# Fitting a nanobody to an acidic face of a Desulfosporosinus zinc-binding protein

A lone phenylalanine sits among the acidic side chains of one helix in this target, a zinc-binding protein from Desulfosporosinus. That helix, a shorter one, and a nearby strand and loops form the site for our nanobody. None of these binders has been made or tested, so all structures and binding effects are predictions.

Target sequence: MKIGIVACSGASNTGILTTKASLKALSKDENLGIVCAMGIPLGLENIVTNAKKHDKFIALNGCELQCATKALATIELKPDQNVVLTKDLNIAKNKNYDEETHLEEVVEFVLDAARSLKEE

Starting nanobody: EVQLAESGGGLVEPGGSLRLSCAASGRTSGIRKMGWGRQAPGKQRELVATISASGKAFYVDSVKGRFTISRDNAKNTVYLQMNSLKPEDTAVYYCNALTPQPDGGYRNSWGQGTQVTVSS

Predicted starting complex, target first:
């Protein structure tokens, strides 16, 4: 099973955290892959084709704007897990971009979500 | 529909200990994360300890080393062992559970709370 993570590339601690956590989770679960969040709404053929090779999707959003989820929607995909760090994990949004206090918690959450999807 | 029932609060002298318990009932098989939040008078609720589905614990700095969260998956119960209690730990403590929803999103559930008072 291939599980695509679509991370937020936003200009906030929580946005940056989605990318950092995705990279760490990728190193710990071979079923995970990174899907380019920007190439999808831009309609870049190679990126859209690669996205569609995945069986399941985790949208990892930094805030309630849910940019990763909206990116998938532009190619008519819904995430199987739709995570919002501020709302779901209660991580405060700010501009301390290098803050990693919650990094391991988000990594563990992504790994748990992936495990749940594999057990379906 | 996860229901959470806290117990174990009370009055304790500074330096003392309390053990909080939270029993989860209802649709508990999907719980992705559990935790404890607290709300002191005039302040916003803050999560102080969380535990993942795989049993990994995370803490805020103000309680790290003094509080221990643990989970008994067979009983769907989470515990908070609070040691070396300080007057600033005085608050209503709320159990929290995070569950996936059919649309891929998540819902936070909170219990009714249990009062912890640390006073000489």
């Amino acid at each position: 099973m291939k599980i695509g993570i679509v991370a937020c590339s936003g200009a906030s601690n929580t946005g940056i955290l989605t990318t950092k956590a995705s990279l760490k989770a990728l190193s710990k679960d071979e079923n995970l892959g990174i899907v380019c969040a920007m190439g999808i709404p831009l309609g870049l053929e190679n990126i859209v084709t690669n996205a569609k090779k995945h069986d399941k999707f985790i949208a990892l959003n930094g805030c309630e704007l849910q940019c990763a989820t909206k990116a998938l929607a532009t190619i008519e995909l819904k995430p199987d897990q739709n995570v919002v760090l501020t709302k779901d994990l209660n991580i405060a949004k700010n501009k301390n971009y290098d803050e990693e206090t919650h990094l391991e918690e988000v990594v563990e959450f992504v790994l748990d979500a992936a495990r749940s999807l594999k057990e379906e | 529909e996860v229901q959470l029932a806290e117990s174990g609060g009370g009055l304790v002298e500074p330096g003392g200990s309390l053990r909080l318990s939270c029993a989860a009932s209802g649709r508990t098989s999907g719980i992705r994360k559990m935790g404890w939040g607290r709300q002191a008078p005039g302040k916003q609720r803050e999560l102080v300890a969380t535990i993942s589905a795989s049993g990994k614990a995370f803490y805020v700095d103000s309680v790290k080393g003094r509080f221990t969260i643990s989970r008994d998956n067979a009983k769907n119960t989470v515990y908070l062992q609070m040691n070396s209690l300080k007057p600033e730990d005085t608050a209503v403590y709320y159990c929290n559970a995070l569950t996936p929803q059919p649309d891929g999103g998540y819902r936070n559930s909170w219990g009714q709370g249990t009062q912890v008072t640390v006073s000489s």

Numbering is sequential along each chain, with no antibody scheme. Every replacement is made in the binder, starting from the best design so far.

## 1. S52→T

S52, in CDR2, only grazes target E108 and D112. In the model, the replacement appears inconsequential for binding. Threonine stays just as distant, so its extra methyl seems to add nothing.

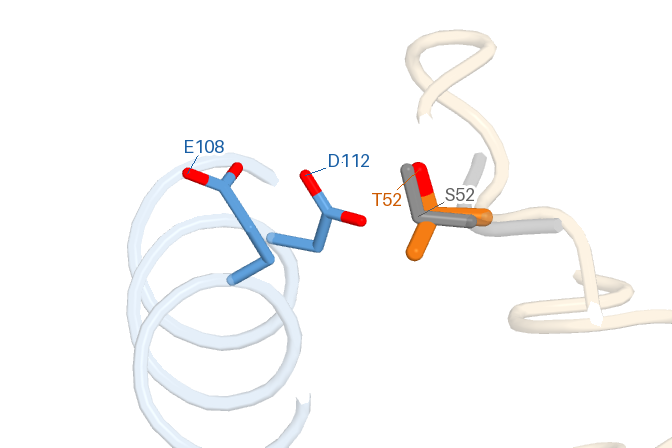
S52→T beside target E108 and D112, with the old side chain gray, the new one orange and target residues blue. In every panel, a dashed line is a polar contact in that particular model; the text counts only contacts that most of the models share.

## 2. S54→R and L98→Y

S54 in CDR2 hydrogen-bonds to target E108, while L98 in CDR3 packs against target D88 and F109. This mutant is predicted to engage the target far less strongly than the best design so far. No reliable pose emerges. Both side chains grow, so crowding is plausible, but we cannot single out either.

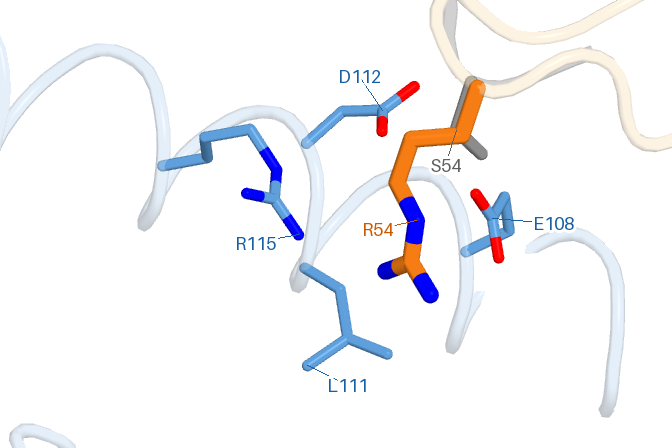
S54→R with target E108, L111, D112 and R115.

## 3. F58→A

F58, in CDR2, lies against target E104, E105 and E108. Alanine makes the binder far inferior in predicted binding. The model cannot place it confidently, which suggests that the ring, resting on the glutamates' methylene groups, anchors the complex.

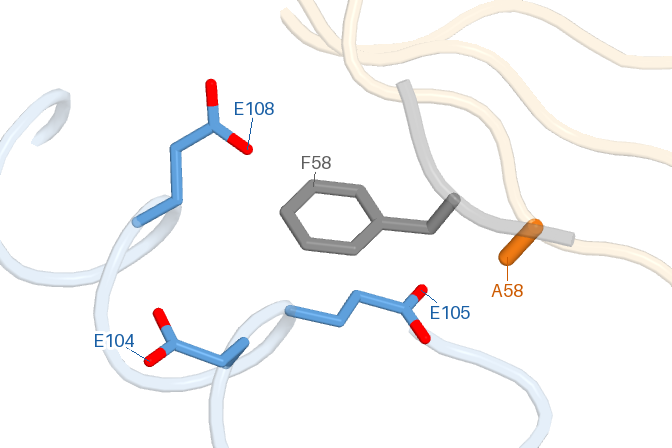
F58→A with target E104, E105 and E108.

## 4. F58→R

With arginine replacing that same ring over the glutamates, the complex is expected to form much less readily. R58 touches target E105 and makes a salt bridge with E108. However, binder K33 loses target L89, and binder T50 loses its hydrogen bond to target E105. Opposite charge apparently cannot substitute for the ring's fit.

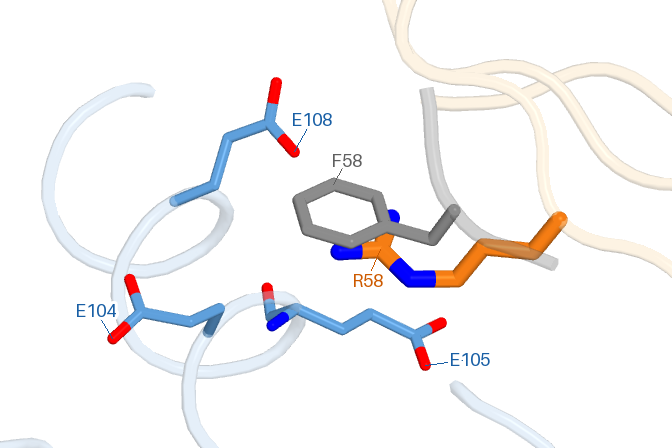
F58→R with target E104, E105 and E108.

## 5. S54→D

This mutant changes only the serine that hydrogen-bonds to target E108. It behaves as a compromised binder in the model. D54 pairs with target R115 but also sits near E108 and D112, and their repulsion probably outweighs the salt bridge.

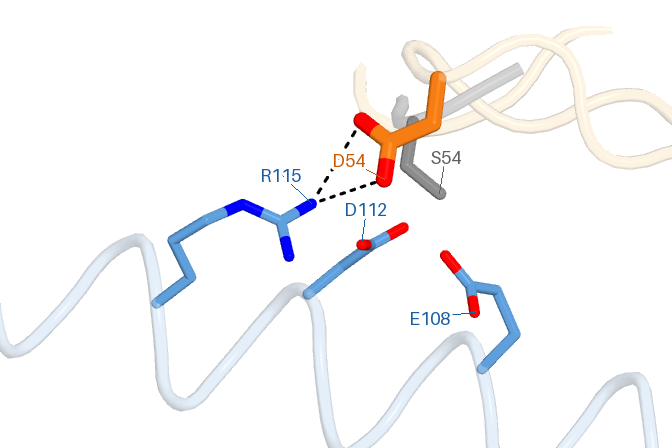
S54→D with target E108, D112 and R115.

## 6. G105→N

G105, in CDR3, only brushes target N82. The replacement appears beneficial to predicted binding and is carried forward. N105 hydrogen-bonds to that strand residue, and binder Y106 gains packing against target Q81. The amide likely fastens the loop more securely to the strand.

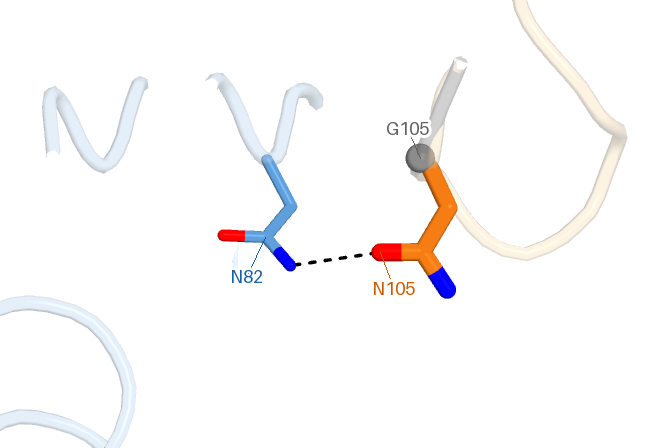
G105→N with target N82.

## 7. G104→N

The neighboring G104 makes a backbone-to-backbone hydrogen bond with target N82. The mutant is predicted to engage the target about as strongly as the best design so far, so glycine stays. N104 keeps that bond, adds one to the backbone of target P79 and leans on D80. Binder Y106 loses its packing on target Q81, perhaps cancelling the gain.

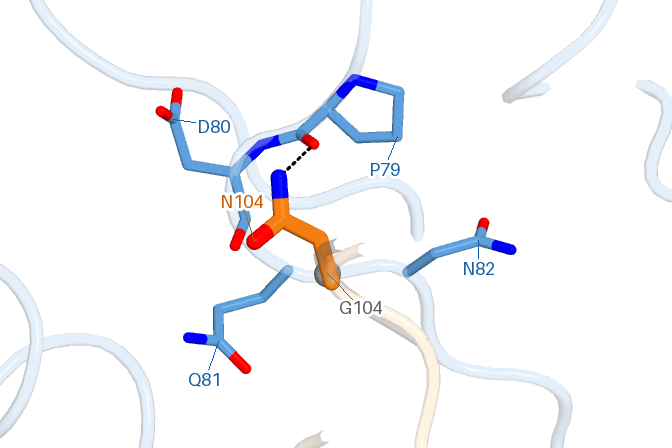
G104→N with target P79, D80, Q81 and N82.

## 8. P100→R

P100, in CDR3, scarcely reaches target Q81. Arginine makes the binder superior in modelled binding, and this becomes the best design so far.

R100 lies along target Q81, hydrogen-bonds to S116 and the D80 backbone, and forms a salt bridge with E120. Its length and charge seem suited to spanning this polar edge. Elsewhere, binder K33 gains a salt bridge with target E105, and binder S52 packs against and hydrogen-bonds to target E108. Binder R32 gives up packing on target F109 and D112 and a hydrogen bond to S116.

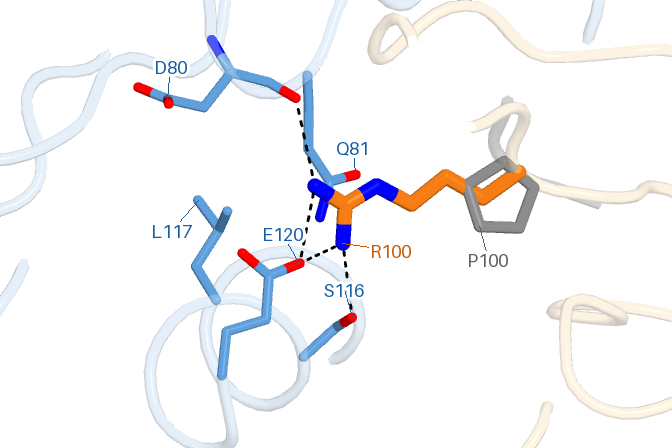
P100→R with target D80, Q81, S116, L117 and E120.

## 9. F58→Y and Y106→L

F58 covers the three target glutamates. Y106, in CDR3, hydrogen-bonds to target Q81, bonds to K87 through a backbone contact, and packs against N82, V83, D88 and F109. With both replaced, the complex is expected to form far less readily.

Y58 touches only target E105, and L106 keeps much of the packing but neither hydrogen bond. Binder T50 lets go of target E105, and binder N108 of the target K87 and D88 backbone. Both ends of the interface suffer, so either replacement could be responsible.

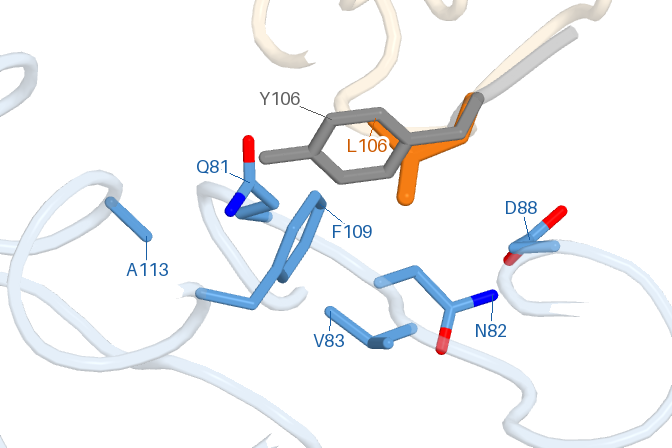
Y106→L with target Q81, N82, V83, D88, F109 and A113.

## 10. R32→S and F58→L

R32, in CDR1, now forms a salt bridge with target D112, and F58 rests on its glutamates. The mutant behaves as a severely compromised binder in the model.

S32 merely skims target F109, and L58 reaches target E104 and E105 but not E108. Binder K56 gains a salt bridge with target E104, but K33, T50 and S52 all lose contacts. This resembles the disruption from F58→R, though the missing arginine may contribute.

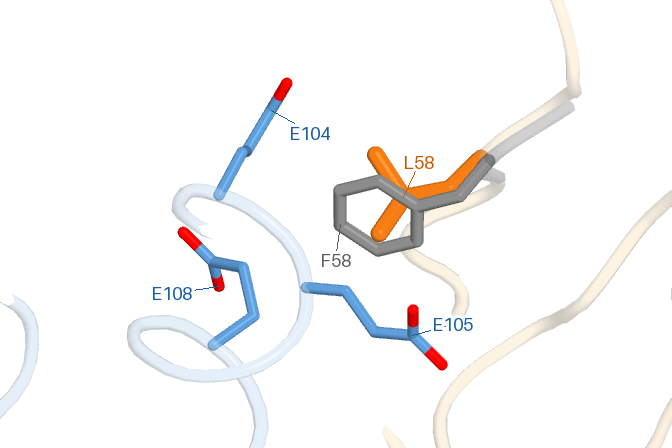
F58→L with target E104, E105 and E108.

## 11. L98→W

L98 nestles against target D88 and F109. Tryptophan appears highly detrimental to predicted binding. That packing disappears, and W98 and binder K33 hydrogen-bond to the backbone of target D88 while binder N108 loses its bond there. The indole is probably too bulky, which would also fit the earlier mutant containing L98→Y.

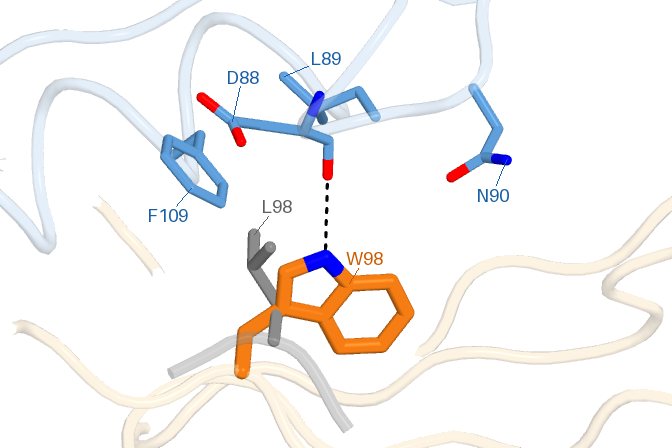
L98→W with target D88, L89, N90 and F109.

## 12. F58→K and G104→N

F58 packs on the acidic helix, and G104 pairs with the backbone of target N82. The mutant is predicted to engage the target much less strongly than the best design so far.

K58 hardly meets target E105, and binder K33, T50 and S52 again lose contacts. N104 makes the same contacts as when it was tried alone with little effect, so the lost ring is the likelier cause.

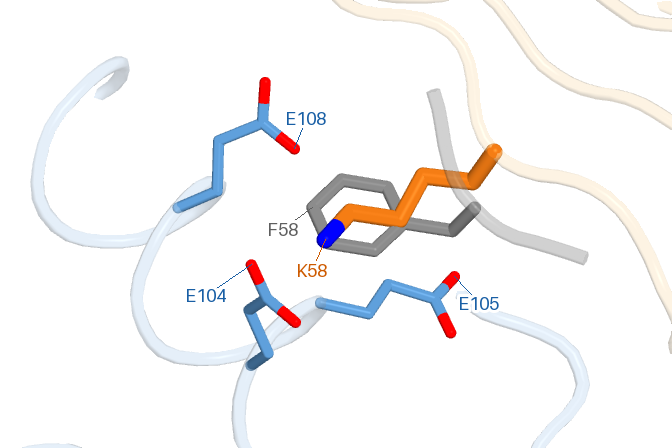
F58→K with target E104, E105 and E108.

## 13. A53→L

A53, in CDR2, sits at the fringe of target D112. Leucine makes the binder inferior in predicted binding. It too makes only glancing contact with that aspartate, so the contacts do not explain the decline.

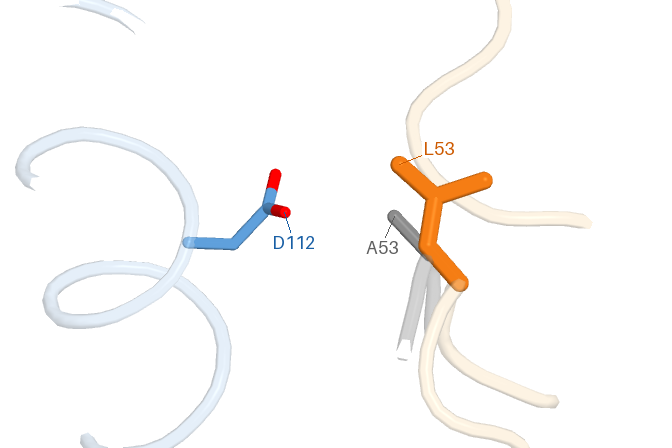
A53→L with target D112.

## 14. T50→V and F58→Y

T50, in CDR2, hydrogen-bonds to target E105, which F58 also covers along with E104 and E108. With these replacements, the complex is expected to form less readily.

Valine has no hydroxyl to make that bond, Y58 packs only on target E104 and E105, and binder K33 loses its salt bridge to E105. Poorer pairing of this glutamate may explain the result, but the two replacements cannot be separated.

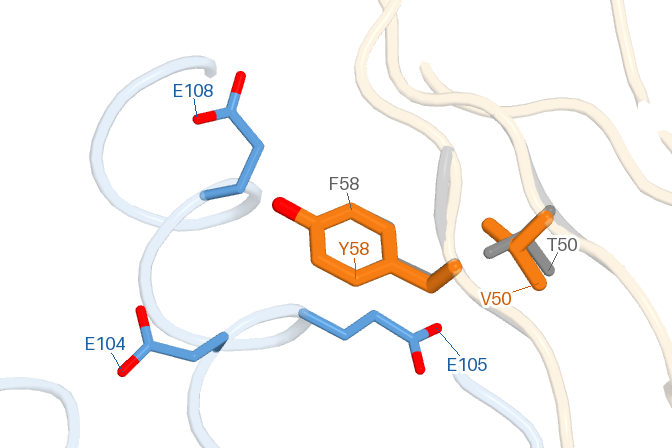
F58→Y and T50→V with target E104, E105 and E108.

## 15. S52→R and G104→Y

S52 now touches and hydrogen-bonds to target E108, while G104 holds the backbone of target N82. The mutant behaves as a far poorer binder in the model. No dependable pose is found. Both positions have tolerated modest enlargement, but one or both of these side chains may be too big.

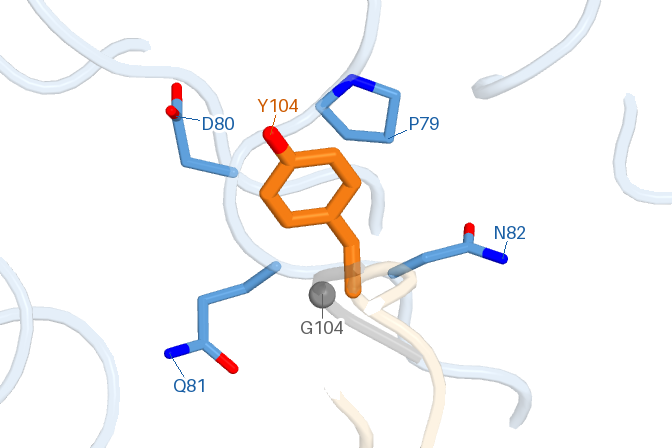
G104→Y with target P79, D80, Q81 and N82.

## 16. A57→G

A57, in CDR2, has no consistent contact with the target. The replacement appears neutral for predicted binding and is not kept. Glycine makes no steady contact either. Binder S52 loses its hydrogen bond to target E108, apparently at little cost.

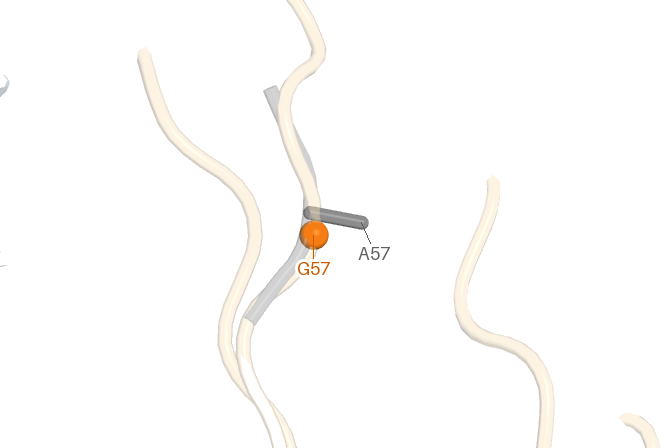
A57→G, with no target residue close enough to draw.

## 17. K33→R and M34→N

In CDR1, K33 packs against target L89 and forms a salt bridge with E105, while M34 has no lasting target contact. The mutant is predicted to engage the target more strongly than the best design so far, and both replacements are kept.

R33 retains the lysine's contacts and adds a hydrogen bond to the backbone of target L89, although binder S52 releases target E108. The guanidinium may bridge the two helices better. N34 has no steady contact but could act indirectly, so the credit belongs to the pair.

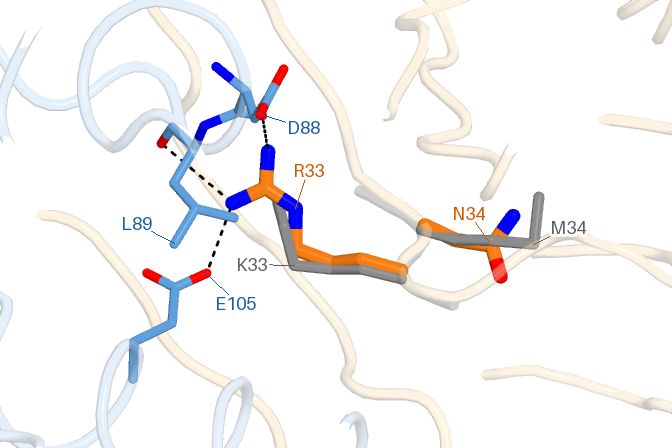
K33→R and M34→N with target D88, L89 and E105.

## 18. D103→N

D103, in CDR3, lightly brushes target K78 and P79. Asparagine leaves predicted binding on par with the best design so far, so aspartate stays. N103 only grazes target P79, suggesting that charge matters little at this peripheral spot.

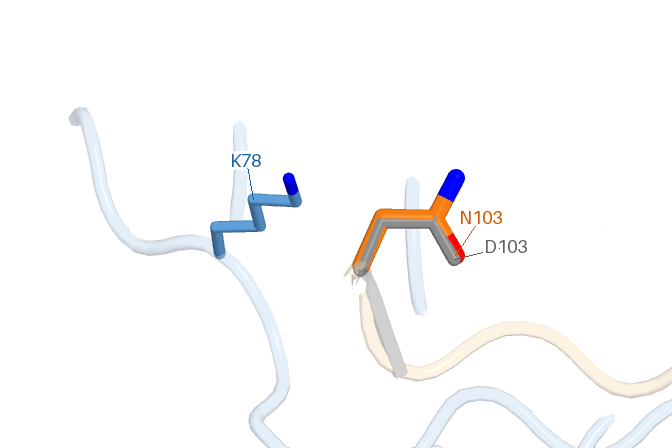
D103→N with target K78.

## What this target wants from a binder

The best design overall is mutant 17, carrying K33→R, M34→N, P100→R and G105→N. It is predicted to bind far better than the starting nanobody, with a confidently modelled interface.

Final nanobody: EVQLAESGGGLVEPGGSLRLSCAASGRTSGIRRNGWGRQAPGKQRELVATISASGKAFYVDSVKGRFTISRDNAKNTVYLQMNSLKPEDTAVYYCNALTRQPDGNYRNSWGQGTQVTVSS

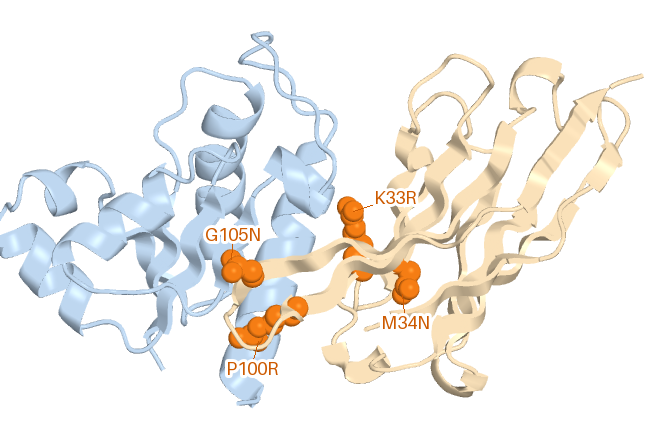
The final complex, with the target pale blue, the binder pale orange and the side chains that differ from the start as orange spheres.

Along the acidic helix, the predictions favor phenylalanine at binder position 58, covering target E104, E105 and E108. Every mutant lacking it fares worse, even those offering a positive charge. Around it, they favor the small hydroxyl side chains T50 and S54 for bonding to target E105 and E108, and R33, tried only together with N34, for linking target E105 to L89.

Against target D88 and F109, they favor the compact L98. They also support keeping Y106, which spans the strand and both helices, and N108, which holds the backbone of target K87 and D88, although neither was replaced alone. At the polar edge, they favor the N105 amide for target N82 and the long, positive R100 for target D80, S116 and E120.

The predictions argue against an acid at binder position 54, leucine at 53 and a bulky aromatic at 98. Here, a new salt bridge or hydrogen bond seems to help only when the existing packing at positions 58 and 98 survives.